# Minibinder variants against a STAS/SEC14 domain-containing protein from Cyanobacteriota

Target sequence: MIEYRNNPNNNIVEISVEGKITEADFDHVIAQLKADIEKHGKLRILEEIRSFTGIDPIALWKDVRFGFAHVNDFTHAAVVADAKWMRTFAEAVSSVLSVEVKAFEASQIEAARTWLMNI

Starting binder: SKKKVAKLLISIAEEKMKDFGIDQDMVDKIVNYLNDIVDNTDDPKKIRAVAAIAAEPGILFSQ

Structure prediction before any mutation:
Amino acid sequence: MIEYRNNPNNNIVEISVEGKITEADFDHVIAQLKADIEKHGKLRILEEIRSFTGIDPIALWKDVRFGFAHVNDFTHAAVVADAKWMRTFAEAVSSVLSVEVKAFEASQIEAARTWLMNI
Amino acid sequence: SKKKVAKLLISIAEEKMKDFGIDQDMVDKIVNYLNDIVDNTDDPKKIRAVAAIAAEPGILFSQ
């Protein structure tokens, strides 16, 4: 399941992943992301991983294709998850990309929102 | 180099997808797609795109 949240007054979007990601979940999120990119140009994104138990292979493939097509449509990404190694990955990714990526613990979602708001 | 970082991230993503149990044919399809892009371009935007895509499986499949 993927929840999608946006705000008509800014270019911040939020995605929350819980359980299994289906092809339908992904198609709905992609449609909303494309609409917000068209409206705002570039987005700031919060990605919260509450739990992850699987993904439809087609959804995974579509995610790879979407990411390649739209990587320059994002400027900042906050990743919120219970993974102690995530800060190291976020720093490594930021060293290669124009996108600033920052990792937060699951308990720190409000800090992630504040970081994105204060850019 | 940025190609070396992208290749490293693709290799990490491959291991994470395998460890999670993603079907090997799908893992190969994704890895080949990303490696083909990196091997056939000098465009820094495309190399950055591959690095971004490869980093997300490391995050997602480590949960």

All structures and binding outcomes here came from computation, not from measurement.

## Around the target's Phe68, Val96 and Phe89

The first swap was p.Ile37Met, in binder helix 2, where isoleucine rested against the target's Phe68. In this binder, the swap was predicted to reduce binding. The variant could not be placed on the target with confidence, so its contacts offered no explanation. The starting design remained the current lead.

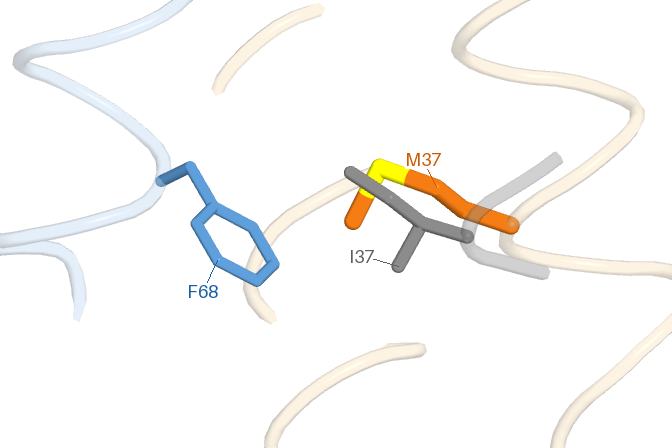
The p.Ile37Met swap beside target Phe68, with the old side chain in gray, the new one in orange and the target residue in blue. In every panel, a dashed line is a polar contact in that particular model; the discussion ignores those that don't recur across predictions.

In binder helix 1, p.Lys2Leu replaced a lysine that only grazed the target's Ser95 and Val96. The computed binding outlook was strongly positive, and this variant became the current lead. Leucine itself just brushed target Val96. Elsewhere, binder Arg48 gained hydrogen bonds to the target backbone at Ser95 and Val96, and binder Ile22 met target Leu60, while contacts with target Val93 and Ile49 lapsed. Removing the lysine may have helped the similarly charged Arg48 settle nearby.

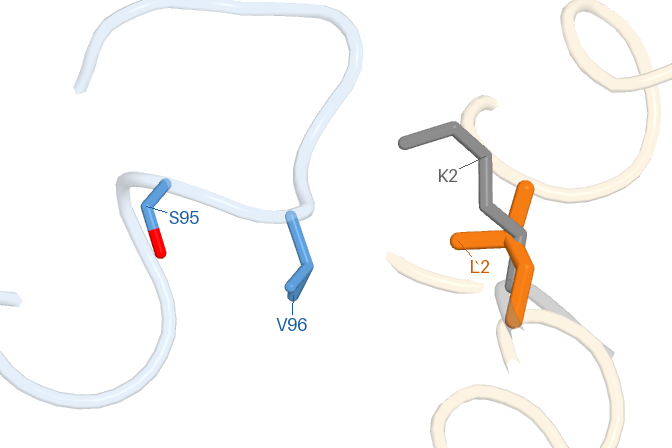
The p.Lys2Leu swap with target Ser95 and Val96.

The swap p.Gly58Ile added a side chain in binder helix 3, where glycine made only faint contact with the target's Trp85 and Phe89. Versus the current lead, it was predicted to bind far better, and it was carried forward. Isoleucine lay against target Phe89, binder Arg48 added a backbone-to-backbone hydrogen bond with target Ser98, and binder Gln63 regained target Ile49. The nonpolar side chain probably filled a gap beside the aromatic ring, and replacing flexible glycine may also have steadied the helix.

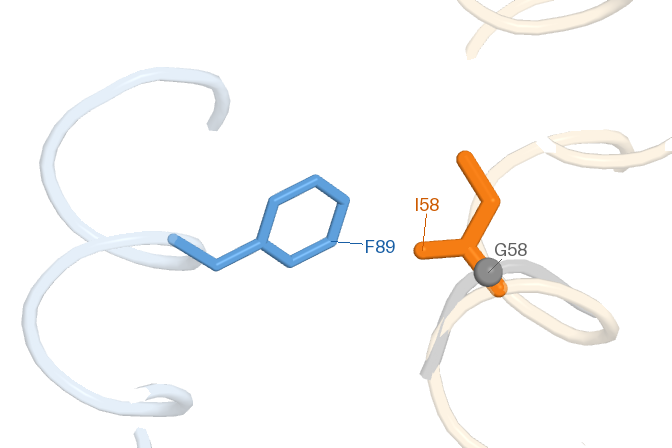
The p.Gly58Ile swap with target Phe89.

## Along and beside the target's Val64 helix

Also in binder helix 3, p.Ile53Phe enlarged a residue seated against the target's Val64, Gly67 and Phe68. The modelled verdict was strongly destabilizing for binding, and the swap was dropped. Phenylalanine touched target Asp63, Val64 and Gly67 but not Phe68, and binder Arg48 lost its hydrogen bonds to target Ser95 and Ser98. The ring was probably too bulky for this spot and shifted how the helix sat.

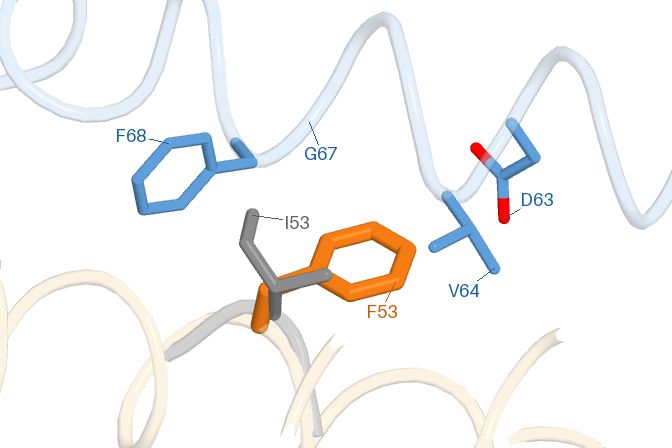
The p.Ile53Phe swap with target Asp63, Val64, Gly67 and Phe68.

In binder helix 2, p.Ile30Val shortened a side chain nestled among the target's Leu60, Trp61 and Val64. Predicted binding was greatly weakened relative to the current lead, so isoleucine stayed. Valine still met target Trp61 and Val64 but fell short of Leu60, and binder Arg48 again lost its hydrogen bonds to target Ser95 and Ser98. This hydrophobic patch seemed to need isoleucine's full reach.

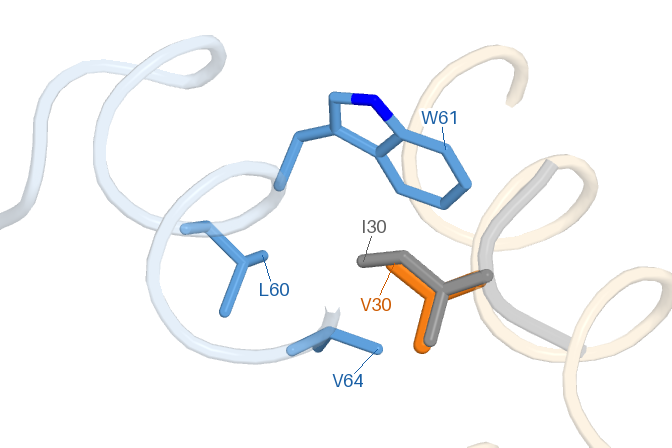
The p.Ile30Val swap with target Leu60, Trp61 and Val64.

The swap p.Ile22Leu fell in the loop between binder helices 1 and 2, where isoleucine touched the target's Leu60. In this binder, it did not appreciably alter predicted binding and was not kept. Leucine leaned on target Pro57 instead, and the binder's own Leu60 picked up target Ile21. The result looked like an even trade of nonpolar contacts.

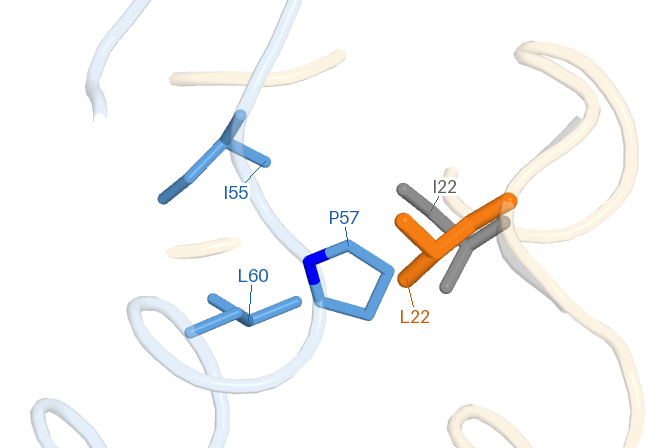
The p.Ile22Leu swap with target Ile55, Pro57 and Leu60.

Near the end of binder helix 3, p.Phe61Leu replaced a ring that contacted the target's Phe52, Ile55 and Leu60. The computed outlook was likely neutral, and the current lead stood. Leucine retained only target Phe52, while binder Leu60 reached target Ile21 and binder Gln63 reached Phe52. A smaller hydrophobic residue appeared sufficient, perhaps helped by these neighbors.

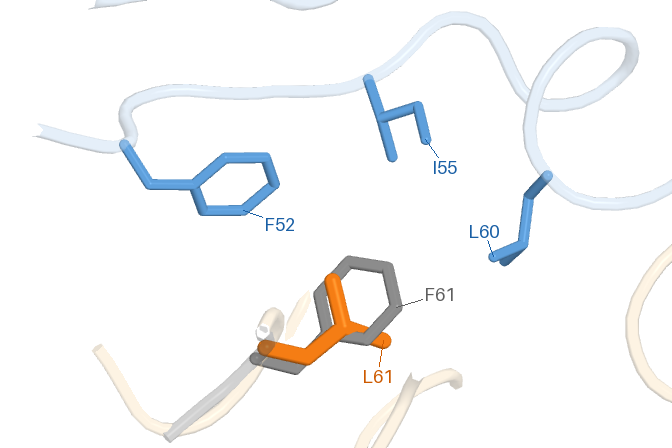
The p.Phe61Leu swap with target Phe52, Ile55 and Leu60.

Back in binder helix 2, p.Leu34Ala trimmed a leucine lying against the target's Val64. Versus the current lead, the variant was expected to bind worse and was set aside. Alanine merely skimmed target Phe68. Binder Ala49 lost that same ring and binder Leu2 lost target Val96, although binder Gln63 gained target Phe52. Leucine's bulk probably supported the surrounding packing as well as its own contact.

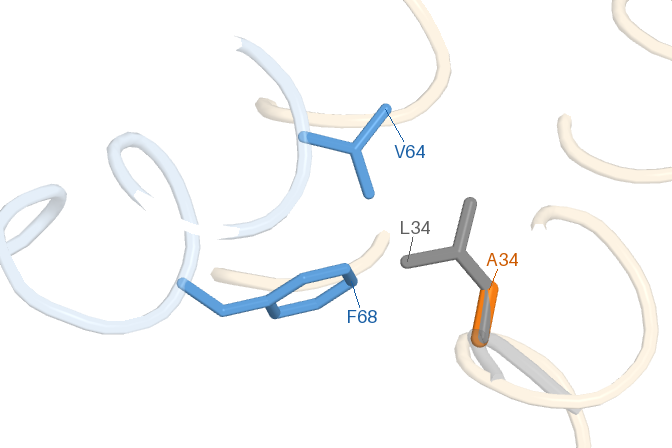
The p.Leu34Ala swap with target Val64 and Phe68.

## The target's Phe52 loop

With p.Phe61Met, a flexible side chain replaced the binder ring that met the target's Phe52, Ile55 and Leu60. The predicted verdict was neutral for binding, and phenylalanine was retained. Methionine held target Phe52 and Leu60, while binder Lys46 gained target Phe68 and binder Leu60 gained target Ile49. As with leucine, nonpolar character seemed to matter more here than aromaticity.

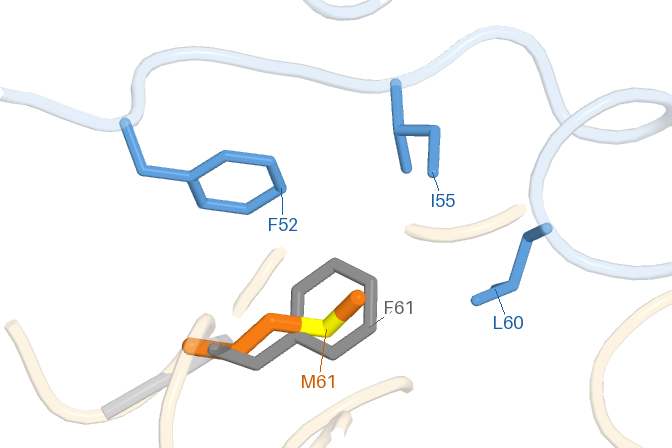
The p.Phe61Met swap with target Phe52, Ile55 and Leu60.

In binder helix 1, p.Phe20Asp put an acidic group where a ring lay across the target's Phe52, Thr53 and Gly54. Computed binding was greatly weakened relative to the current lead, and the swap was rejected. Aspartate found no lasting contact with the target. Binder helix 3 also changed partners: its Ile58 left target Phe89 for Ile21, and its Arg48 lost the backbone hydrogen bond with target Ser98. A short, charged side chain probably could not cover the loop as the flat ring had.

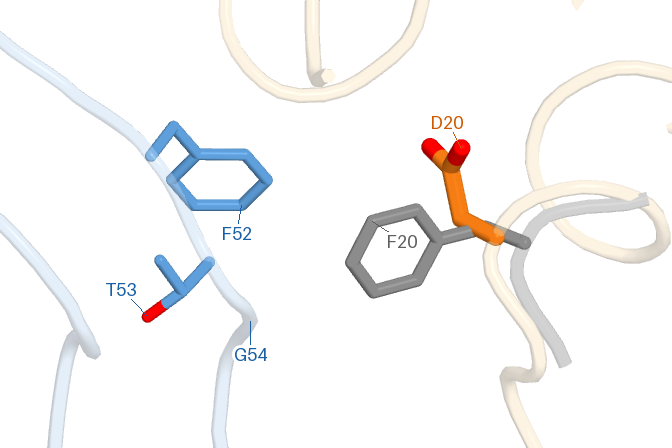
The p.Phe20Asp swap with target Phe52, Thr53 and Gly54.

The swap p.Leu60Ile moved the branch point of a side chain in binder helix 3 that touched the target's Phe52. In this binder, it left modelled binding about the same and was not adopted. Isoleucine reached target Ile49 as well as Phe52, and binder Glu56 no longer sat close to the like charge of target Asp63. Neither change brought an evident net benefit.

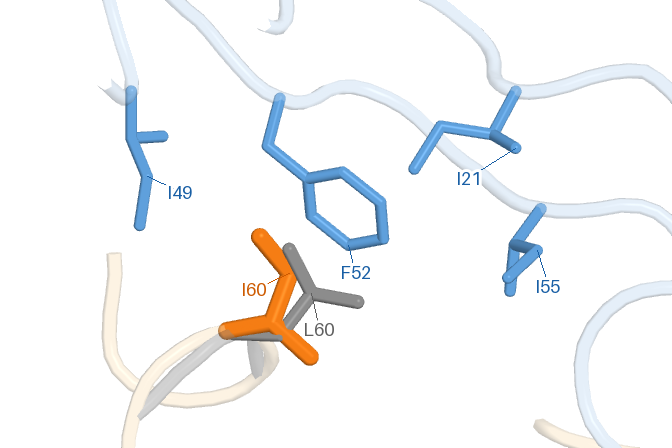
The p.Leu60Ile swap with target Ile21, Ile49, Phe52 and Ile55.

At the same binder position, p.Leu60Met exchanged the leucine on target Phe52 for a longer, unbranched residue. The predicted outlook was likely neutral, leaving the current lead in place. Methionine also spanned target Ile49 and Phe52, which suggested that reaching Ile49 from here added little.

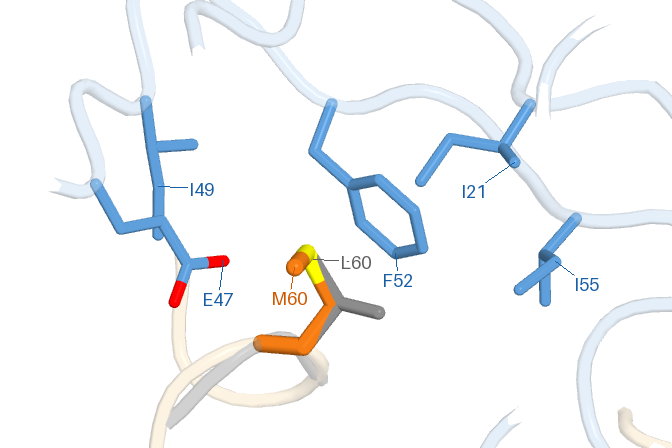
The p.Leu60Met swap with target Ile21, Glu47, Ile49, Phe52 and Ile55.

## The binder's helices 1 and 3

In binder helix 1, p.Val5Ile lengthened a valine resting on the target's Val96. Versus the current lead, it was predicted to bind about equally well, so valine stayed. Isoleucine touched the same target residue, and its extra carbon apparently found nothing further to cover.

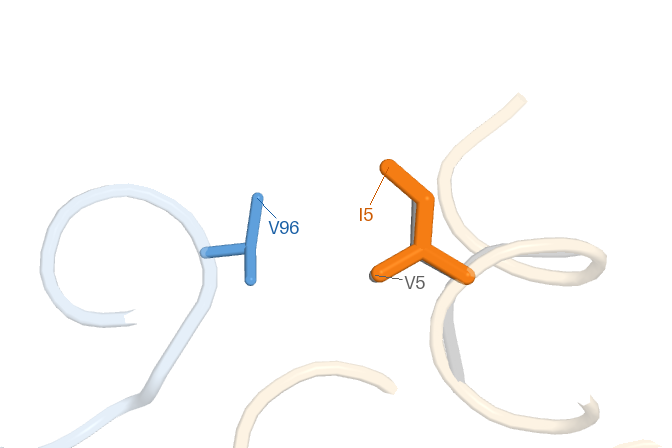
The p.Val5Ile swap with target Val96.

One turn away, p.Leu2Gly removed a binder side chain that, in the current lead, sat against the target's Val96. The computed verdict was neutral for binding, and leucine was kept. Glycine made no persistent target contact, while binder Arg48 gained a hydrogen bond to the backbone of target Leu97 and binder Gln63 met target Phe52. This suggested that the earlier gain at position 2 owed more to losing lysine than to acquiring leucine.

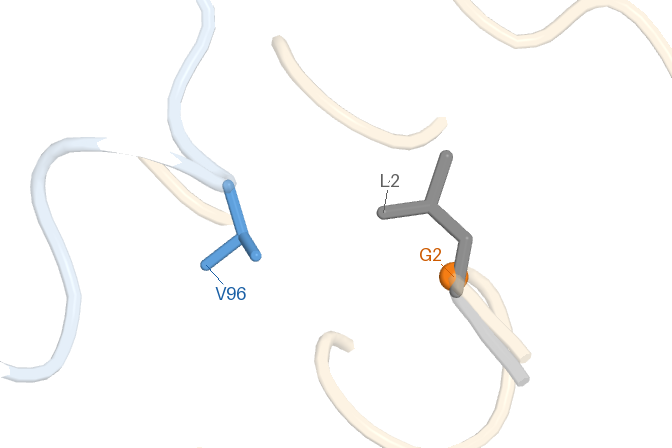
The p.Leu2Gly swap with target Val96.

In binder helix 3, p.Phe61Arg introduced a positive charge where phenylalanine contacted the target's Phe52, Ile55 and Leu60. Modelled binding was weakened relative to the current lead, and the swap was discarded. Arginine left that patch and made only glancing contact with target Trp85. Binder Phe20 lost target Gly54 and binder Ile59 lost target Phe89, despite some new contacts elsewhere. Since leucine and methionine had been tolerated, the likely cause was the cost of placing a charge among nonpolar residues.

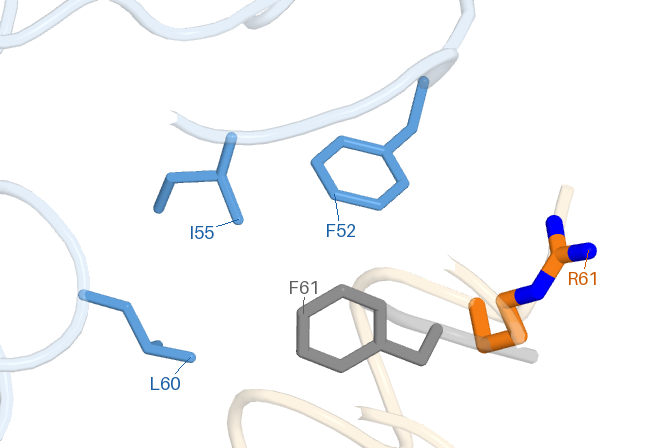
The p.Phe61Arg swap with target Phe52, Ile55 and Leu60.

The swap p.Pro57Leu changed a proline in binder helix 3 that had no consistent contact with the target. In this binder, it was predicted to boost binding, and the variant became the current lead. Leucine reached target Val64, while binder Lys46 gained target Phe68 and binder Ala55 gained target Leu97. Added hydrophobic contact probably helped. So might a more regular helix, since leucine can donate the backbone hydrogen bond that proline cannot.

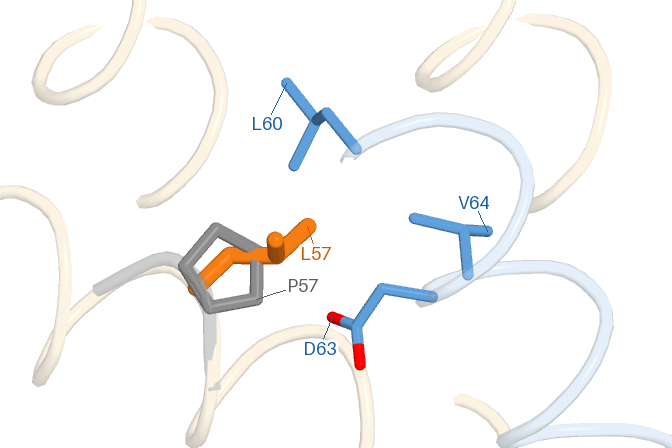
The p.Pro57Leu swap with target Leu60, Asp63 and Val64.

On that background, p.Leu60Phe placed a ring where the binder's leucine touched target Phe52. The computed outlook was likely neutral, and the swap was not carried forward. Phenylalanine contacted target Val17, Ile49 and Phe52. As with isoleucine and methionine, broader contact seemed to offer no advantage over leucine.

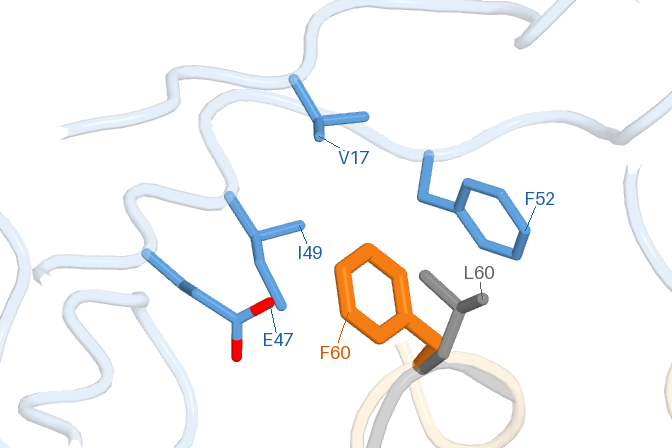
The p.Leu60Phe swap with target Val17, Glu47, Ile49 and Phe52.

## The whole interface

The best design overall combined p.Lys2Leu, p.Gly58Ile and p.Pro57Leu. It was predicted to bind far better than the start, and its interface was modelled with confidence.

Final binder: SLKKVAKLLISIAEEKMKDFGIDQDMVDKIVNYLNDIVDNTDDPKKIRAVAAIAAELIILFSQ

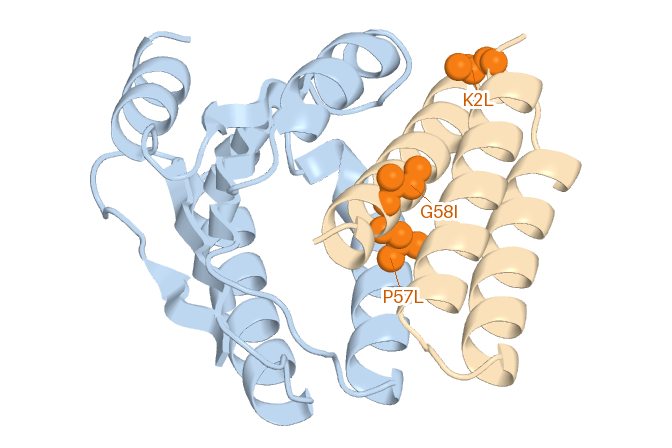
The final complex, with the target in pale blue, the binder in pale orange and side chains that differ from the start as orange spheres.

The predictions favored a largely hydrophobic binder face with closely fitted side chains. Against the target helix running through Leu60, Trp61, Val64 and Phe68, they favored isoleucine at binder positions 30, 37 and 53 and leucine at 34 and 57. The target's Phe89 was better served by isoleucine than by glycine at binder position 58.

At the target's Phe52 loop, the models favored keeping binder Phe20 and accepted several nonpolar residues at binder positions 60 and 61. Along target Ser95 to Ser98, hydrogen bonds from binder Arg48 appeared with the largest gains, and some disappeared with each of the largest losses, although Arg48 itself was never varied. Nearby, binder position 2 accepted leucine or glycine, and position 5 valine or isoleucine.

In the binder, the predictions argued against lysine at 2, aspartate at 20 and arginine at 61. They also disfavored smaller side chains at 30 and 34, methionine at 37, a bulky ring at 53, proline at 57 and glycine at 58.